Designing an antibody Fv against POP5

The site on Chlorophyta ribonuclease P/MRP protein subunit POP5 mixes acidic, basic and greasy side chains across a helix and neighboring loops. A binder has to cover the nonpolar surface without burying a charge that has no partner. All structures and binding effects here are computed, and none has been tested experimentally.

Target: MVRFKNRFLLFELIWKDGRIDETLTEANIQAVLRDSLALNFGDYGLGVCLASQQVKYYNPLTNLCIVRCGRDQYKEVLASMTTITTFRYRTVMMHLLHNGGTLASCQRAAIEHNRAILQNMRLTQSQQKLASEAEERFQAMEI

Starting Fv: VH: QVQLQQWGAGLLKPSETLSLTCGVYGESVRGGIWSWVRQPPGKRLEWIGEINGAAMIIYHPSLKSRVTISLDMSKNQFSLNLTSVTAADTAVYFCARGINTDGGGFDPWGQGTLVTVSS VL: DIQMTQSPSFVSASVGDRVTITCRASQGVDEYLAWYQQKPGKAPKLVIYAADNLQSGVPSRFSGSGSGTEFTLTISSLQPEDFATYYCQHLFGYLSFGQGTKLEIK

Folding the sequences together gives this model.
């Protein structure tokens, strides 16, 4: 049995304006990362990375994002993510919080950062519900 | 210098599907944000939605159930489909390129296509 | 959803006049605001981006100001080619446009 080796990258999206855009989704983050991979490494480089690359989580309220990628391509994914400086007419920084080889270590890091971010936020009732469900999503996440 | 040119049928009957295409020249669709905007006769511009090169899509909520924006990387084009049209969908439809910087706006725009939905 | 309201809806002015058009947002949009000029039968043309930045190729008599909820477009000395309809647009979340201000010759 051949085991595919993965890396799990935890990012925080830090917006220059500090505003929350609830219209943003995991699919949006996946799309902008894919575009960045193609721009930095061409169509061949994108194709090599896409075999194992997936955005596993994004929450616009906390701006935490988990990216799975292959062990052999994680540097390309990391470089392509961190070179994103604008997104949907706004300035952003893709800040790396955790880089690990196991889903479990990334889940623990995500839970810790999620709790810290929420302690400093004022949320509406609907936002509070979405934020409190995040820990269950992290623990239910699969490779 | 980027240029947009658009085409599609301009006369529809109620319940038909509006279909427009925008060709992008001088830049790859992969690197941009591509929007559709409409303007009913004598009224304000209405943003419909946008797509980027890897099929990131955002629709205005009022149209989300009827609208599809898609991208063709091989032809360097993007398109608009709006299903179940009524007379309220009569407008000039524009494609536009979003400038991806803080508050960047739309530049350039396509030439516009008048779409009339007959009663 | 952020509503954009322009005032006045209509301006009658002479060549050489200073004209100011106001755009108000129902919620703060920081500097995420653009201004467009549209002539009949034509697509809009970007004039100002990020509230106060002049787009390339636009004459320096055009200027923008404001932040948050209140924004202005000013034409310092009106020229014949400036008679058009002007729209503001916010660029946060779901994008939307103001209702327009028509600038006509007096």

Numbering is sequential along each chain rather than by an antibody convention. Binder residues are marked heavy-chain or light-chain. Each design is built on and compared with the working design, the best so far, which is initially the starting Fv.

1. Heavy-chain Gly105Ile + light-chain Leu95Ile probably leaves the binder holding the target far less tightly, as modeled. No reliable pose emerges. Light-chain Leu95 normally rests against target Tyr89, and heavy-chain Gly105 grazes the same residue. Branched side chains may crowd it, though either change could be responsible.

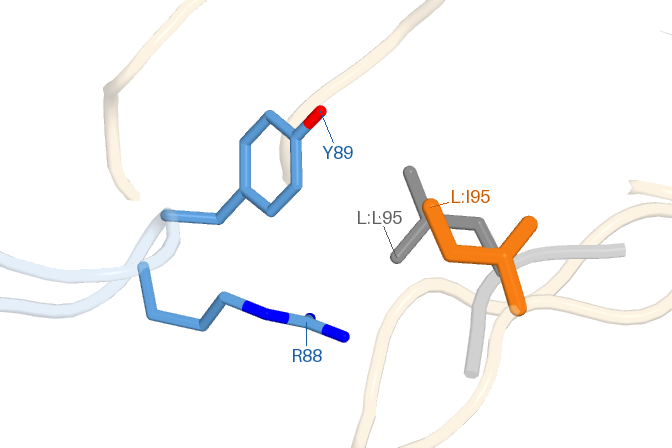
Light-chain Leu95Ile near target Arg88 and Tyr89, with the old side chain gray, the new one orange and target residues blue. Throughout, dashed lines are the polar contacts of just the one model drawn; the text goes by what most predictions agree on, which may be fewer bonds.

2. Heavy-chain Glu50Asp + light-chain Gly93Gln is predicted to leave binding about as it is. The shorter heavy-chain acid still forms a salt bridge with target Arg88. The light-chain glutamine keeps the backbone hydrogen bond to Arg88 and adds one to target Asp21, while some heavy-chain packing on the helix slips away.

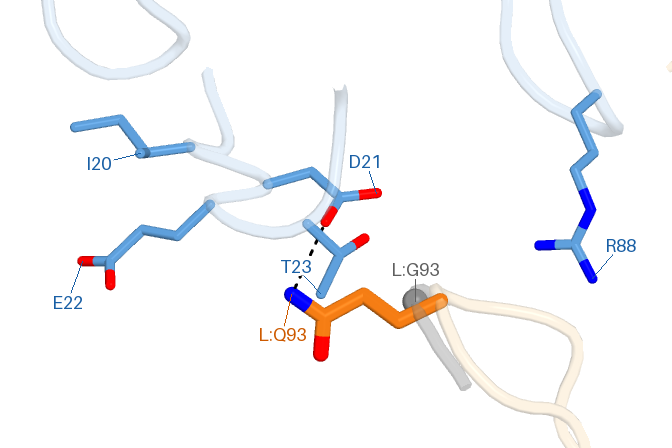
Light-chain Gly93Gln with target Asp21, Thr23 and Arg88.

3. The heavy-chain Ile33Glu + Ile99Val variant is expected to engage the target much more weakly, and it finds no dependable pose. Heavy-chain Ile33 packs against target Tyr89, which Ile99 only brushes. A carboxylate is plausibly a poor substitute for that nonpolar contact, but the valine is not tested separately.

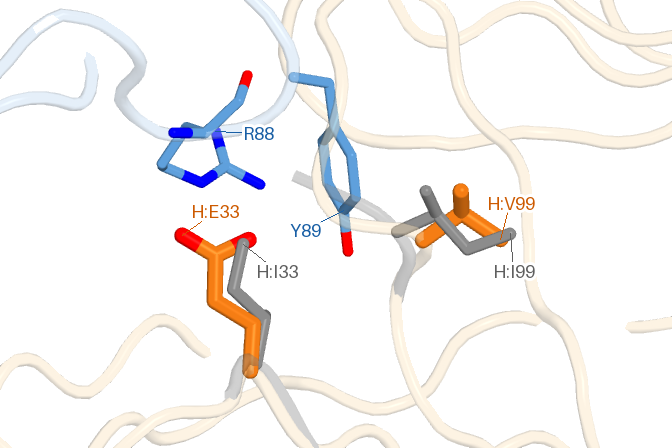
Heavy-chain Ile33Glu + Ile99Val, laid onto the earlier pose, beside target Arg88 and Tyr89.

4. Under heavy-chain Met56Asn + light-chain Tyr32Trp, the modeled interface becomes weaker. The asparagine hydrogen-bonds to target Asn28 but gives up the methionine's packing on Arg88. The tryptophan reaches target Tyr89 and its backbone but loses the tyrosine's hydrogen bond to Asp17. The new polar contacts apparently do not repay the losses.

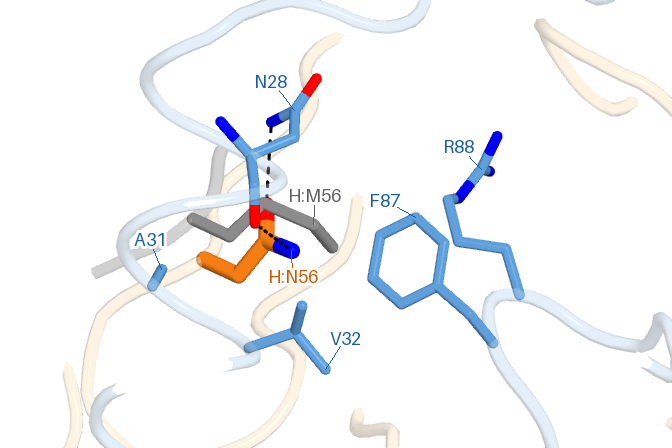
Heavy-chain Met56Asn with target Asn28, Ala31, Phe87 and Arg88.

5. Heavy-chain Ile33Val + light-chain Gly93Asn probably loosens binding, according to the prediction. One carbon shorter, the valine hardly reaches target Tyr89, and the asparagine merely preserves the backbone bond to target Arg88. Heavy-chain Glu50 also trades its Arg88 salt bridge for a hydrogen bond to Tyr89.

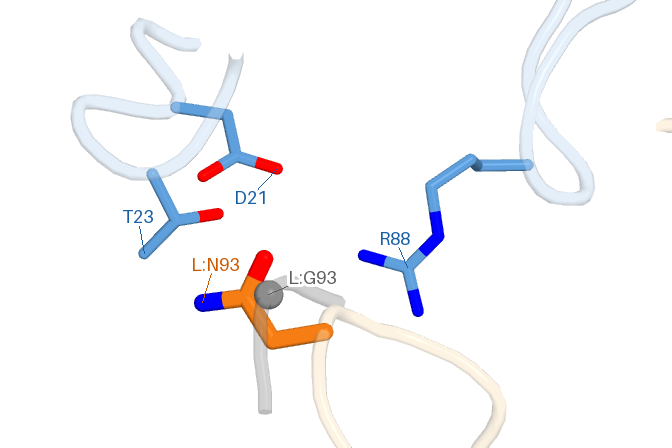
Light-chain Gly93Asn near target Asp21, Thr23 and Arg88.

6. Heavy-chain Ser35Ala + light-chain Asp30His has little predicted effect on binding. The serine was only marginally in contact with target Tyr89. The light-chain aspartate pairs with target Arg19 but sits close to the like charge of Asp17. Histidine packs on Asp17 instead, so losing an attraction and a repulsion may roughly cancel.

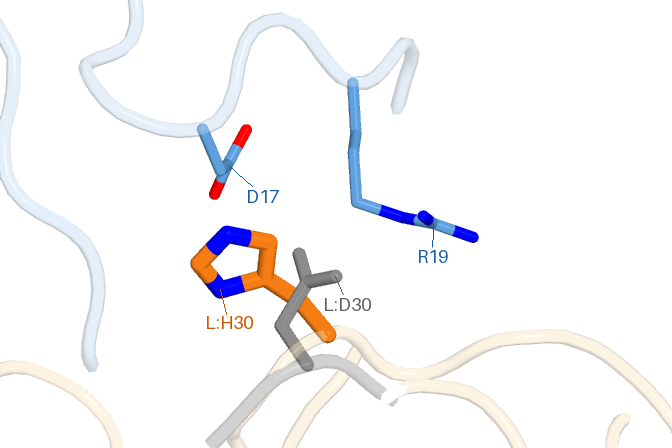
Light-chain Asp30His with target Asp17 and Arg19.

7. The heavy-chain Arg30Asn + Phe106Trp variant is computed to engage the target about as strongly as the working design. Removing the arginine costs a salt bridge to target Asp43 and packing on Ala38. The tryptophan now packs on and hydrogen-bonds to target Tyr89, which may compensate, although light-chain Leu95 loses its contact there.

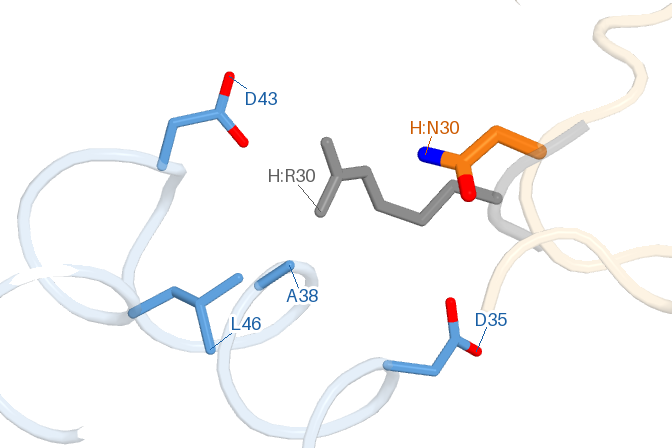
Heavy-chain Arg30Asn near target Asp35, Ala38 and Asp43.

8. Under heavy-chain Gly53Glu + Ile58Thr, the predicted interface weakens. The glutamate puts a negative charge beside target Asp35, and the smaller, more polar threonine lacks the isoleucine's packing on target Arg88. Repulsion and lost packing are both credible causes.

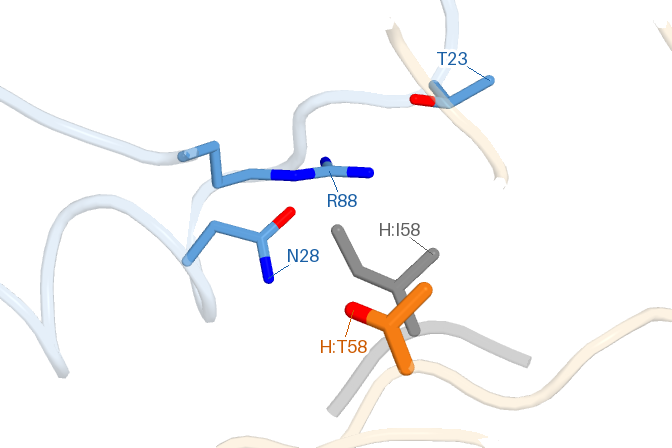
Heavy-chain Ile58Thr near target Thr23, Asn28 and Arg88.

9. Heavy-chain Met56Ser + Asn100Asp probably leaves the binder holding just as tightly, in the model. The aspartate retains the asparagine's hydrogen bonds to target Thr86 and the backbone of Arg88 and Tyr89. The serine gives up packing on target Phe87 and Arg88 but hydrogen-bonds to Asn28, so methionine is replaceable in this setting.

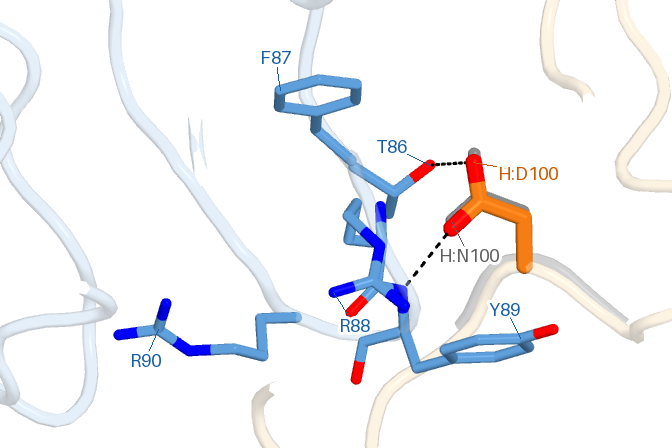
Heavy-chain Asn100Asp along target Thr86 to Arg90.

10. Heavy-chain Ile33Thr + light-chain Leu95Asp is predicted to weaken binding sharply, with no trustworthy pose. Both original residues pack on target Tyr89. Making them polar or charged presumably strips that ring of its nonpolar surroundings.

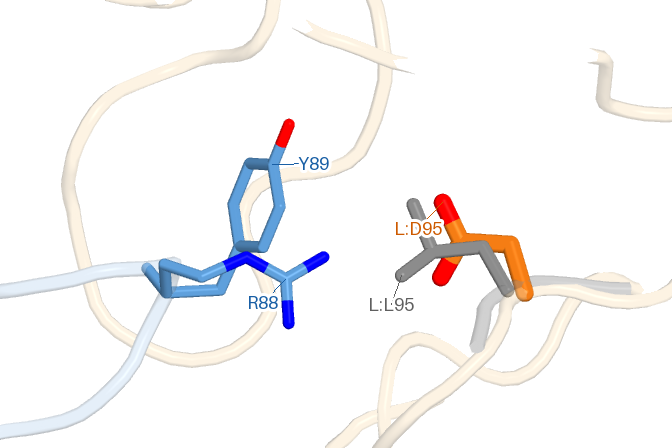
Light-chain Leu95Asp, laid onto the earlier pose, beside target Arg88 and Tyr89.

11. The heavy-chain Asn52Tyr + Ile57Lys variant is predicted to engage the target far more strongly, and it becomes the working design. The asparagine offered a hydrogen bond to target Asp35. The tyrosine instead packs against target Val32, Phe87 and Arg88 and bonds to the Thr86 backbone, a good use of a ring with a polar tip. Heavy-chain Glu50 also gains contact with target Tyr89. The lysine makes no lasting contact, which suggests the tyrosine matters more, though neither change is tried alone.

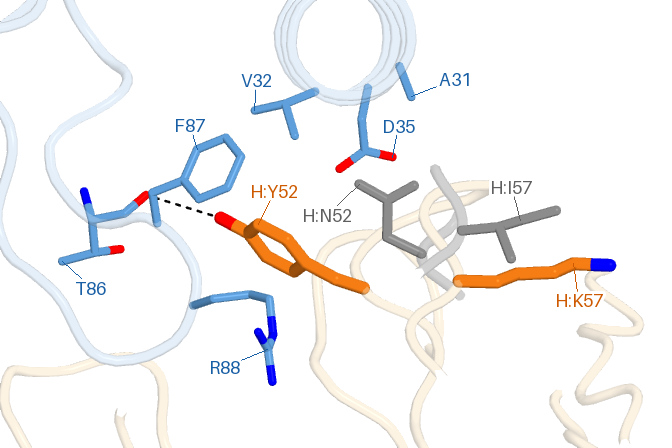
Heavy-chain Asn52Tyr + Ile57Lys with target Val32, Asp35, Thr86, Phe87 and Arg88.

12. Under heavy-chain Phe106Tyr + light-chain Phe92Asp, the computed interface becomes much weaker. The heavy-chain ring barely meets target Tyr89 before or after. The light-chain aspartate gains a salt bridge to target Arg19 but loses the phenylalanine's packing on Arg19 and Arg90, and light-chain Gly28 lets go of Arg19. These arginines may be better served by a flat ring than by a countercharge.

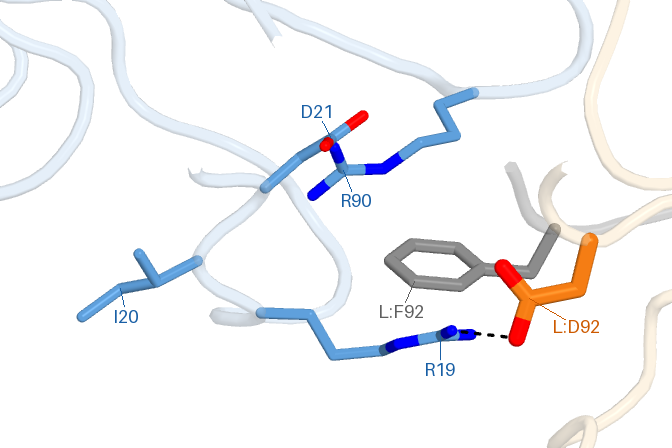
Light-chain Phe92Asp with target Arg19, Asp21 and Arg90.

13. Heavy-chain Ile33Val + Met56Val probably reduces the modeled affinity. Valine at heavy-chain 33 again falls short of target Tyr89. The other valine touches target Ala31 in place of the methionine's Asn28 and Phe87. Both changes preserve nonpolar character, so lost reach is a likely explanation.

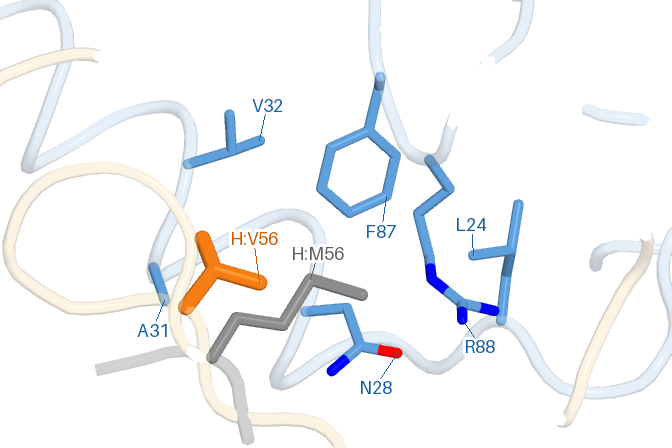
Heavy-chain Met56Val near target Asn28, Ala31 and Phe87.

14. Heavy-chain Gly53Arg + Ile99Arg is predicted to strengthen binding, and both changes join the working design. Where glycine scarcely touched, heavy-chain Arg53 lies along target Val32, Asp35 and Ser36 and forms a salt bridge with Asp35. Set against the glutamate in design 8, this suggests that the position favors positive charge. Heavy-chain Arg99 only skims target Arg88 and Tyr89, and its share of the gain is unknown.

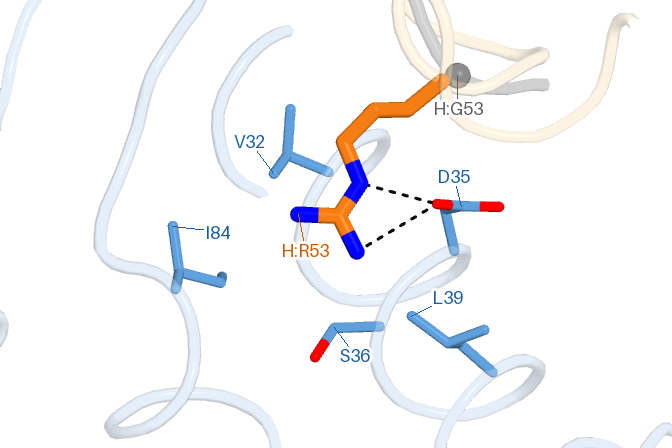
Heavy-chain Gly53Arg with target Val32, Asp35 and Ser36.

15. The heavy-chain Met56Pro + Gly103Leu variant is expected to engage the target far less strongly. Proline touches target Ala27, abandoning Asn28, Val32 and Phe87. Leucine packs on target Arg90, but the glycine's backbone-to-backbone hydrogen bond with Tyr89 disappears. Either change could distort its loop, and other heavy-chain contacts with target Asp35, Arg88 and Tyr89 are lost too.

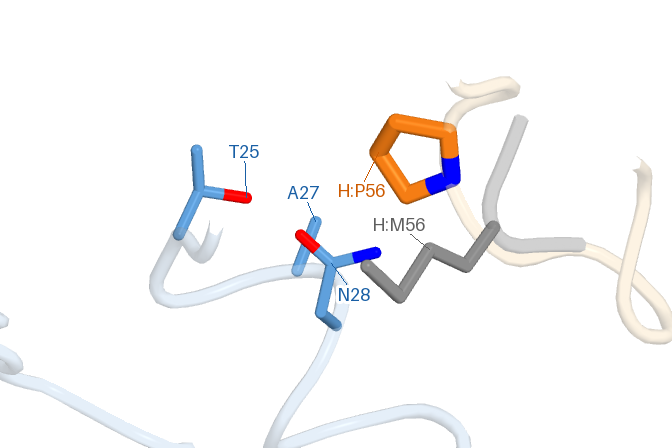
Heavy-chain Met56Pro, with the old binder laid onto the new pose, near target Thr25, Ala27 and Asn28.

16. Under heavy-chain Met56Ile + Thr101Leu, the interface is predicted to weaken. Isoleucine keeps target Asn28 and Phe87 but exchanges Val32 for Ala31, while the leucine, like the threonine, makes only glancing contact. Heavy-chain Tyr52 also leaves target Val32, and Glu50 leaves Tyr89. The damage may come from shifted neighbors.

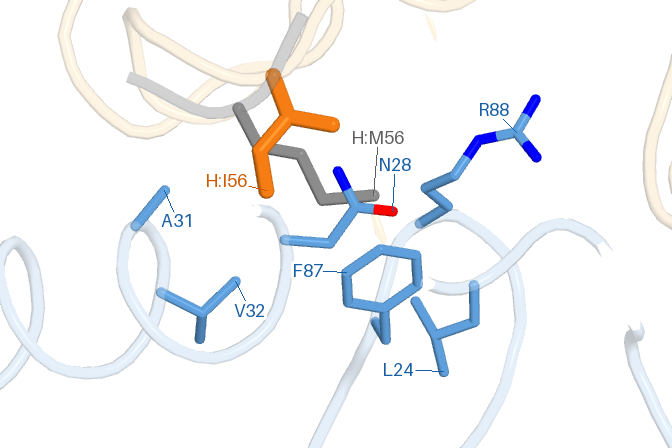
Heavy-chain Met56Ile with target Asn28, Ala31, Val32 and Phe87.

The best overall is design 14, carrying heavy-chain Asn52Tyr + Gly53Arg + Ile57Lys + Ile99Arg. Its modeled interface is confident, and its predicted binding is far stronger than that of the starting Fv.

Final Fv: VH: QVQLQQWGAGLLKPSETLSLTCGVYGESVRGGIWSWVRQPPGKRLEWIGEIYRAAMKIYHPSLKSRVTISLDMSKNQFSLNLTSVTAADTAVYFCARGRNTDGGGFDPWGQGTLVTVSS VL: DIQMTQSPSFVSASVGDRVTITCRASQGVDEYLAWYQQKPGKAPKLVIYAADNLQSGVPSRFSGSGSGTEFTLTISSLQPEDFATYYCQHLFGYLSFGQGTKLEIK

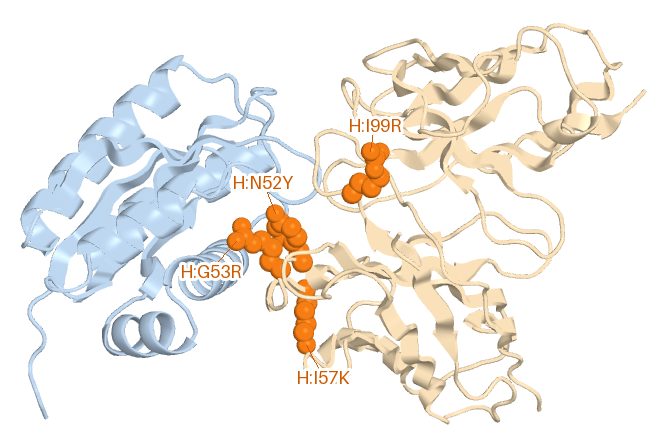
The final complex, with the target pale blue, the binder pale orange and side chains that differ from the start as orange spheres.

The predictions favor a binder built around the target loop from Thr86 to Thr91, although paired changes make each residue's importance an inference. Target Tyr89 suits close nonpolar packing from heavy-chain Ile33 and light-chain Leu91 and Leu95. Target Arg88 takes an acid at heavy-chain 50 and packing from heavy-chain Ile58. Hydrogen bonds along the loop come from asparagine or aspartate at heavy-chain 100, heavy-chain Asp102 and the backbone of heavy-chain Gly103.

Toward the helix, the models favor tyrosine at heavy-chain 52 against target Val32 and Phe87, arginine at heavy-chain 53 facing target Asp35, and flexible methionine at heavy-chain 56, though serine is tolerated there in the starting background. On the other flank, they favor aromatic light-chain Phe92 against target Arg19 and Arg90. They argue against shortening or polarizing heavy-chain Ile33, replacing light-chain Leu95, adding an acid beside target Asp35, and trading aromatic packing or a backbone hydrogen bond for a new side-chain contact.